# Designing a nanobody against a MaoC family dehydratase

The target is a MaoC family dehydratase from Eubacteriales Family XIII. Incertae Sedis.

Target sequence: MGDIRNFRVGDKAAIKQKVTKQIIEDYADLSGDRNPIHMDIKYAEKTVFGERIAHGLFCQALVSNVIGNKLPGEGAILLTERINYKKPVYIGDEIQCVCEIKEVRPAKNQCLVAFDCINQLEECVLDGEALVLLL

Starting nanobody, numbered sequentially along the chain: EVQLVESGGGLVQAGGSLRLSCAASGFTLSNYRMTWYRQAPGKEREWVAAISSGGSTDYADSVKGRFTISRDNSKNTVYLQMNSLKPEDTAVYYCNVRIFRGLYDVDNYWGQGTQVTVSS

Co-folded model of the target and the binder:
Amino acid sequence: MGDIRNFRVGDKAAIKQKVTKQIIEDYADLSGDRNPIHMDIKYAEKTVFGERIAHGLFCQALVSNVIGNKLPGEGAILLTERINYKKPVYIGDEIQCVCEIKEVRPAKNQCLVAFDCINQLEECVLDGEALVLLL
Amino acid sequence: EVQLVESGGGLVQAGGSLRLSCAASGFTLSNYRMTWYRQAPGKEREWVAAISSGGSTDYADSVKGRFTISRDNSKNTVYLQMNSLKPEDTAVYYCNVRIFRGLYDVDNYWGQGTQVTVSS
């Protein structure tokens, strides 16, 4: 089961998710992250964002969804990752998370996965790379 | 070039209605979050309502149930329908769009504003 040699450089997978007010509330409940930039319109309206923004790690949860369910999928364990936050994400945005295998390491049963989260304007809101072990 | 032009303000008695319009040019309005703000004399500008690119709406508690934000993509225009107006709604109303090039790198566009005056 779980053989990284079944995957090739350039293999891709993606999901798409609309950002809802309920998702932001659910993430705050799950994580305990109630930073007013996400939760309090009176606070957020005074910021450069002018409105509440989604938790950055919510977009990373979409990356985790792709890695764990699709590429490489079952048995995938995240070892390390580098994440760059590029643009704010608002309630009502539609986010497509795309993952691509950039390197396969058969001796360690690992791969390097690049990821990009792209909004409805085809703008990158988050990118990075993850080192993934396949069990 | 991005421009926003508000219209539809005026003097109205309490309990009355007005419909504000914000005509946008230089960008496709439906691709962006559009926001109404207002500023009463001597007060800070405050957030009133927003419509997302997907059409989801949200409102400040003070206007919820009375105001409705909407848009007409064919006219590149966003609207604010204001019903059951109160003297507290007296303000200059501004239309806004923020276009981000990076996390903190934003072009923040405002219209000139339209005055709403609600008399008792």

All structures and binding effects here are computed predictions, not laboratory measurements.

## Trial 1: S56R and F100Y

Do S56R and F100Y cost any predicted binding against the parent, the best design so far?

Result: Yes, a great deal. In the parent, CDR2's S56 grazes target K18, while CDR3's F100 nestles against target F49, P88 and Y90 and hydrogen-bonds through its backbone to K87. The variant has no reliable pose, so its contacts cannot apportion the blame.

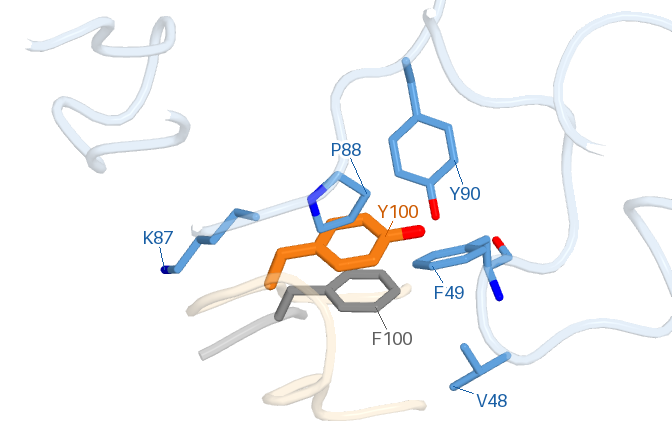
F100Y overlaid on the parent's pose near target F49, P88 and Y90, with the old side chain gray, the new orange and target residues blue. These views use one predicted model apiece and draw its polar contacts as dashes; the text goes by what most predictions agree on, which may be fewer bonds.

## Trial 2: F100Y

Is F100Y alone a gain or a loss for predicted binding?

Result: Seemingly a large loss, again without a trustworthy pose. Tyrosine adds only a hydroxyl, which may be unwelcome among the target's F49, P88 and Y90.

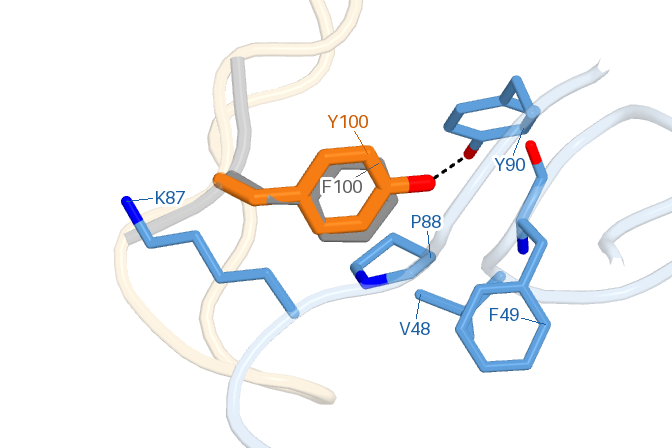
F100Y beside target F49, K87, P88 and Y90.

## Trial 3: Y104L

Should Y104L be considered a downgrade from the parent?

Result: No, a predicted upgrade, and it becomes the parent. Both side chains at this CDR3 position lean on target F49. The contacts do not explain the gain, though a smaller, nonpolar leucine may fit that ring more comfortably.

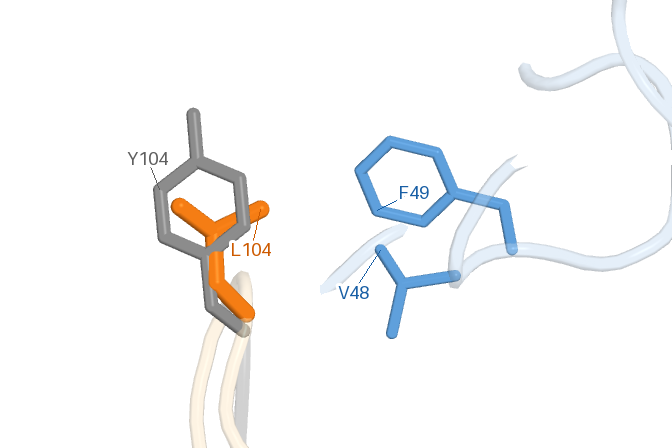
Y104L beside target V48 and F49.

## Trial 4: F100Y

With L104 in place, is the F100Y variant predicted to bind more strongly or more weakly than the parent?

Result: Much more weakly. This time there is a pose: tyrosine keeps phenylalanine's contacts and adds a hydrogen bond to target Y90, while binder K64 comes near the like-charged target K21. The new bond may not repay the cost of taking a hydroxyl out of water.

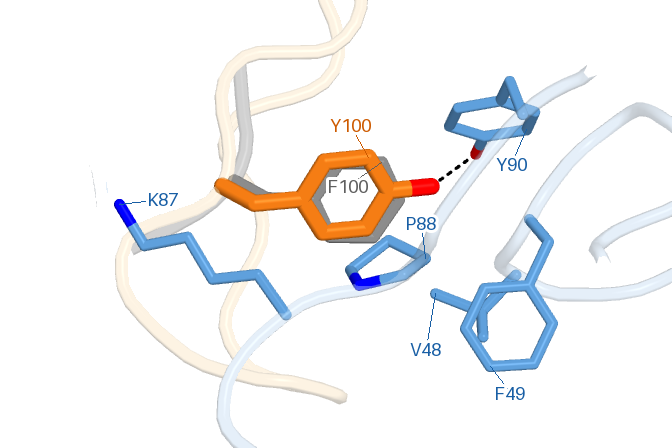
F100Y with target F49, P88 and Y90.

## Trial 5: R33D and D58L

Do R33D and D58L weaken or strengthen modelled binding?

Result: They weaken it sharply, leaving no dependable pose. In the parent, CDR1's R33 forms a salt bridge with target E51, touches Y90 and hydrogen-bonds to the I91 backbone. CDR2's D58 pairs with target K21 and R52, despite lying near E51. An aspartate at 33 might repel E51, and leucine cannot form salt bridges, but the effects cannot be separated.

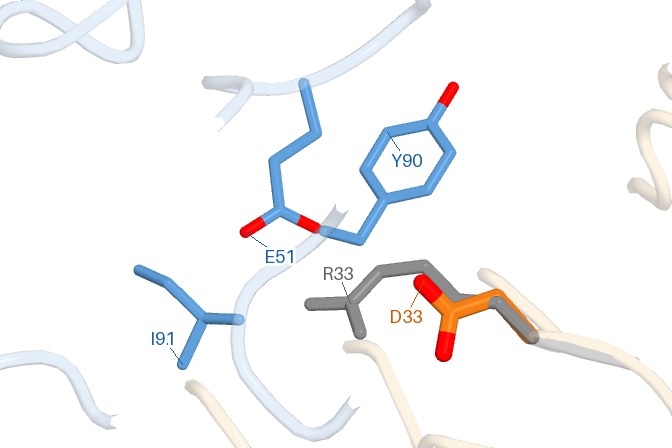
R33D overlaid on the parent's pose near target E51, Y90 and I91.

## Trial 6: N31G and R33V

Do N31G and R33V cost us any predicted binding?

Result: No, they bring a large gain, and both are carried forward. In CDR1, position 31 trades contact with target L121 for a backbone hydrogen bond to Q120. V33 still touches target Y90 but gives up arginine's links to E51 and I91.

Elsewhere, binder S53 switches its hydrogen bonding from target Q120 to D93 and the G92 backbone, and binder D61 gains a salt bridge with target K42. Binder Y37 and W47 lose hydrogen bonds to target G50 and E45, respectively. The smaller residues may let the nanobody settle differently, though neither change can be credited alone.

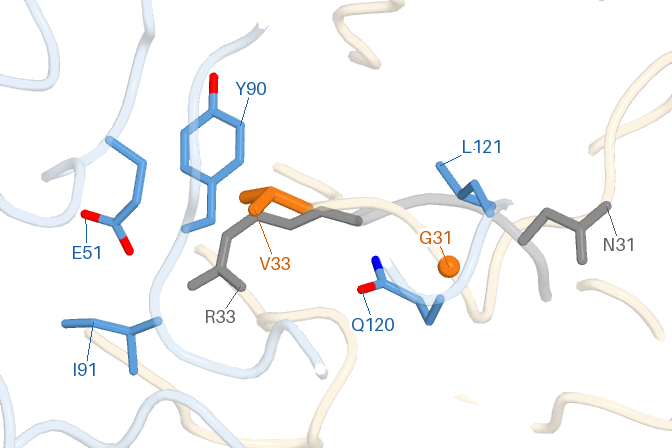
R33V and N31G near target E51, Y90, Q120 and L121.

## Trial 7: V33R and L103R

Would you call V33R with L103R a gain or a loss for predicted binding?

Result: Seemingly a heavy loss, although R33 recovers its salt bridge with target E51. In CDR3, R103 keeps the backbone hydrogen bond to target K86 but leaves K87 and P88 for Y85. A positive charge may sit badly near those lysines, but either change could be responsible.

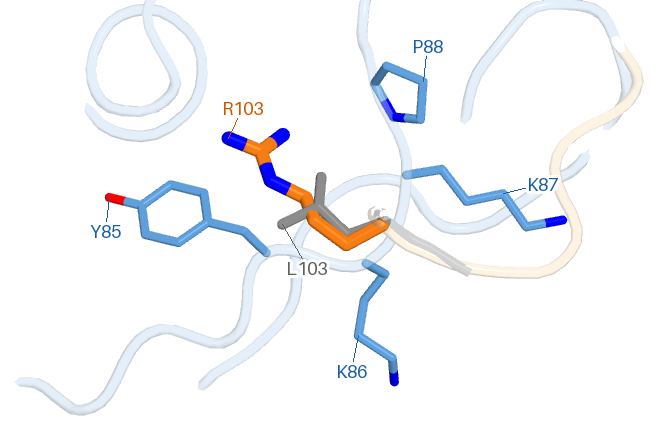
L103R beside target Y85, K86, K87 and P88.

## Trial 8: V33F

Is the V33F variant a downgrade from the parent?

Result: No, it is predicted to be essentially a lateral move, so valine stays. Phenylalanine exchanges contact with target Y90 for G50 and E51, suggesting that this position accepts nonpolar side chains of different sizes.

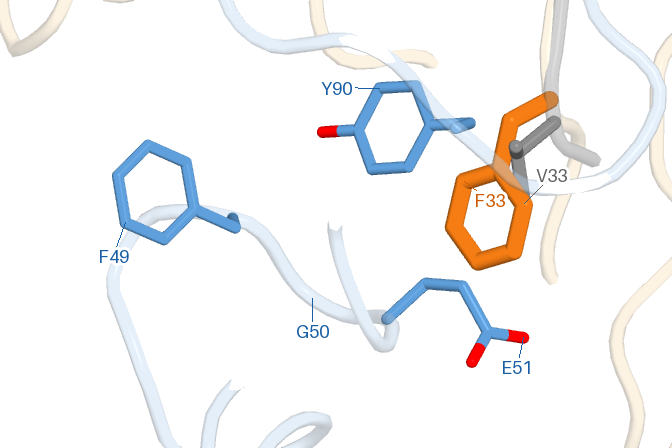
V33F among target F49, G50, E51 and Y90.

## Trial 9: G31N and Y32N

Is the variant with G31N and Y32N a stronger or weaker binder in the prediction?

Result: Far weaker. N31 touches target L121 but loses the backbone bond to Q120, and N32 makes no lasting contact where tyrosine lay against L121. Binder S52 and S56 pick up target I91, yet binder S53, D58 and F100 lose their links to target G92, K21 and Y90, respectively. Disturbing CDR1 appears to shift the wider interface, with each change's share unknown.

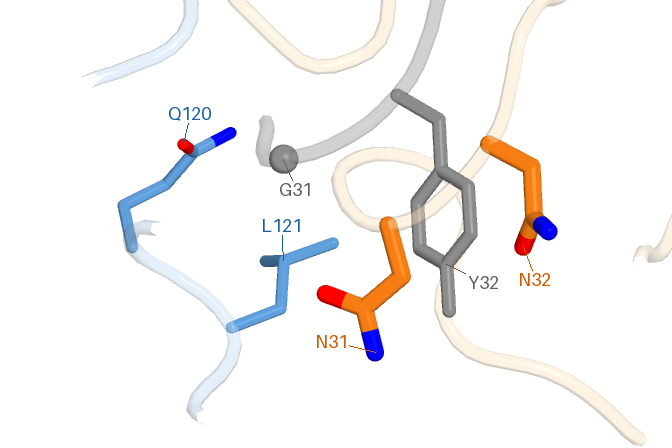
G31N and Y32N near target Q120 and L121.

## Trial 10: G54N

Does G54N weaken or strengthen predicted binding?

Result: Neither; it is steady, and the parent stays. This CDR2 glycine only brushes target K18 and G92. Asparagine rests more fully against G92, apparently to little effect.

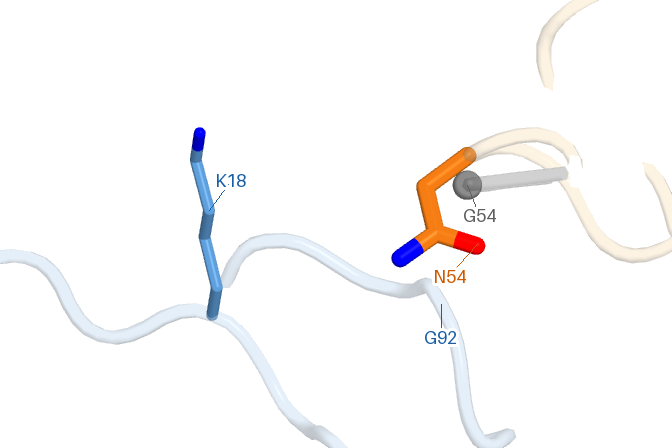
G54N near target K18 and G92.

## Trial 11: L103D

Does L103D cost anything in modelled binding?

Result: Yes, much is lost. Aspartate keeps the backbone bond to target K86 but drops leucine's contact with K87 and P88, forming no salt bridge with either lysine. Binder F100 also loses target Y90, while binder Y37 gains a hydrogen bond to target E45. This patch seems to favor nonpolar contact over a complementary charge.

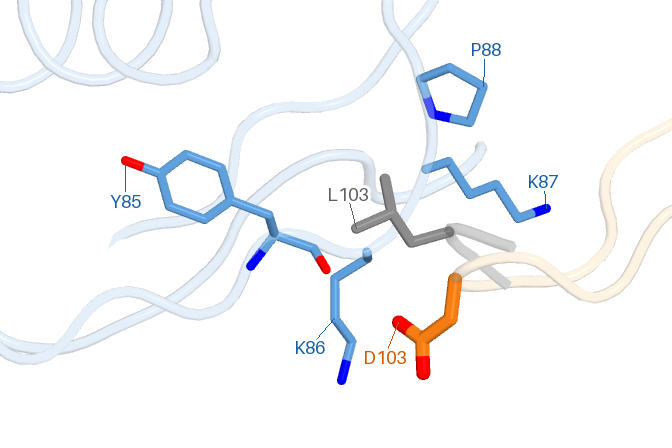
L103D beside target K86, K87 and P88.

## Trial 12: L103P

Does L103P look like a gain or a loss for predicted binding?

Result: Seemingly a loss. Proline touches target K86 but, lacking a backbone NH, no longer hydrogen-bonds to it, and it misses K87 and P88. Binder F100 again parts from target Y90, though binder G54 gains a backbone bond to target G92. Being nonpolar is apparently not enough without leucine's reach and backbone pairing.

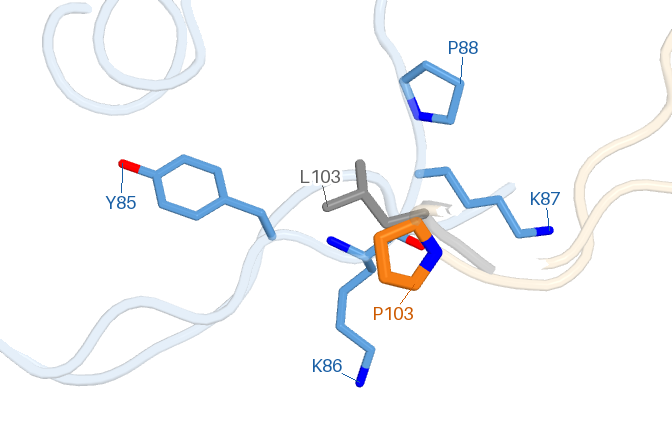
L103P beside target K86, K87 and P88.

## Trial 13: S52L

Should we regard S52L as a downgrade from the parent?

Result: No, a predicted upgrade, and it becomes the parent. The CDR2 serine scarcely reaches target I91 and G92, whereas leucine fits against E51 and I91. Binder D58 gives up its salt bridge with target K21 and meets I41. The added nonpolar contact plausibly outweighs the lost charge pair.

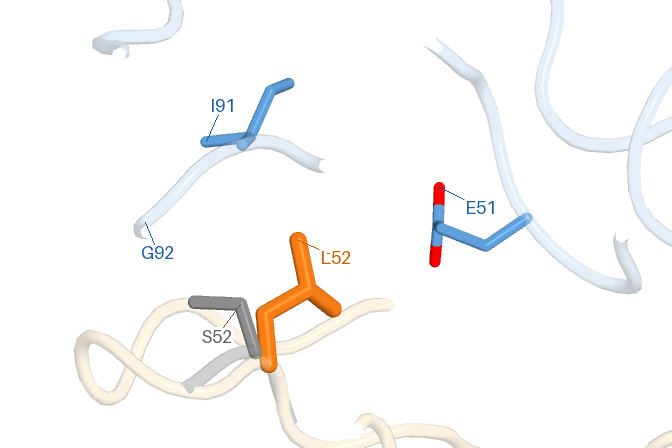
S52L near target E51, I91 and G92.

## Trial 14: L52A

Is the L52A variant expected to bind more strongly or more weakly than the parent?

Result: More weakly. Alanine loses target E51 and only skims I91, while binder D58 leaves target I41 and regains K21. Serine and alanine both trail leucine, which suggests that this position needs bulk to fill the gap.

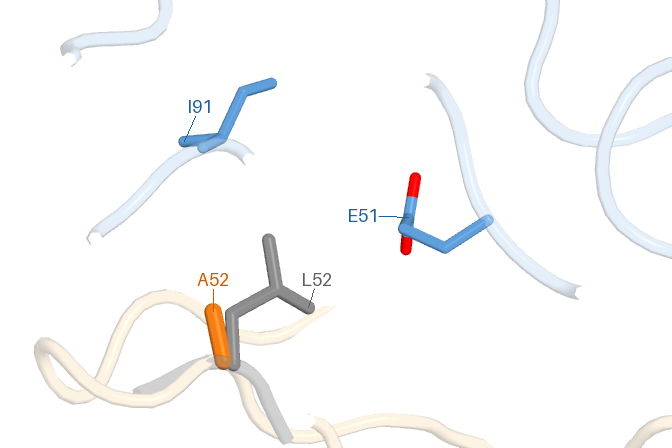
L52A near target E51 and I91.

## Trial 15: G102N

Does G102N weaken or strengthen computed binding?

Result: Neither; it holds about level, and glycine stays. Both residues at this CDR3 position make only glancing contact with target K86 and K87. Glycine's faint contact with P88 disappears and binder L104 slips off target F49, without evident cost.

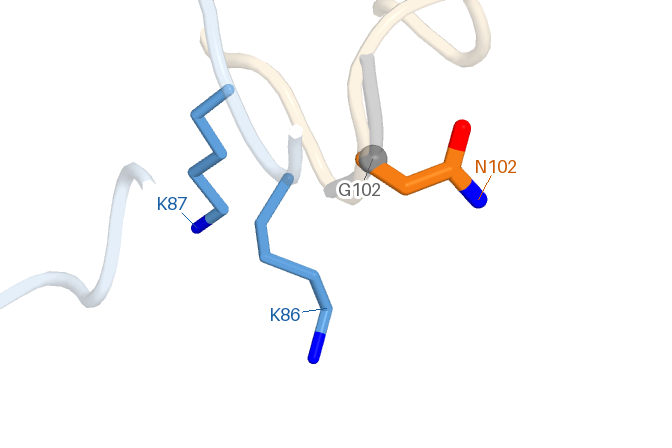
G102N near target K86 and K87.

## The final design

The best design, from trial 13, carries N31G, R33V, S52L and Y104L. It is predicted to bind far better than the start, with a confidently modelled interface.

Final sequence: EVQLVESGGGLVQAGGSLRLSCAASGFTLSGYVMTWYRQAPGKEREWVAAILSGGSTDYADSVKGRFTISRDNSKNTVYLQMNSLKPEDTAVYYCNVRIFRGLLDVDNYWGQGTQVTVSS

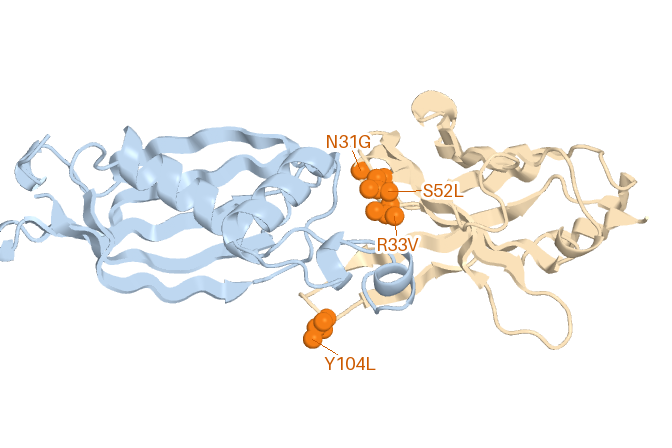
The final complex, with the target pale blue, the binder pale orange and side chains that differ from the start as orange spheres.

## What does this target want from a binder?

The predictions favor nonpolar CDR3 side chains over the target's V48, F49, K87, P88 and Y90. That means phenylalanine at binder position 100 and leucine at 103 and 104, with backbone hydrogen bonds from 100 and 103 to target K87 and K86. Binder R98 and V106, never varied, also contact the target's V48–G50 loop.

In CDR1, they favor G31 with valine or phenylalanine at 33, and Y32 kept against target L121. In CDR2, they favor a bulky nonpolar residue such as leucine at 52, against target E51 and I91. Binder W47 covers target I41 and E45, while binder S53, D58 and D61 supply polar links to target D93, R52 and K42, respectively. Binder positions 54 and 102 tolerate asparagine without benefit.

The predictions argue against tyrosine at binder position 100, aspartate or proline at 103, and small residues at 52. The pairs R33D with D58L, V33R with L103R, and G31N with Y32N also fare badly. An extra hydrogen bond or salt bridge is no guarantee of better predicted binding here, and a close nonpolar fit appears to matter more.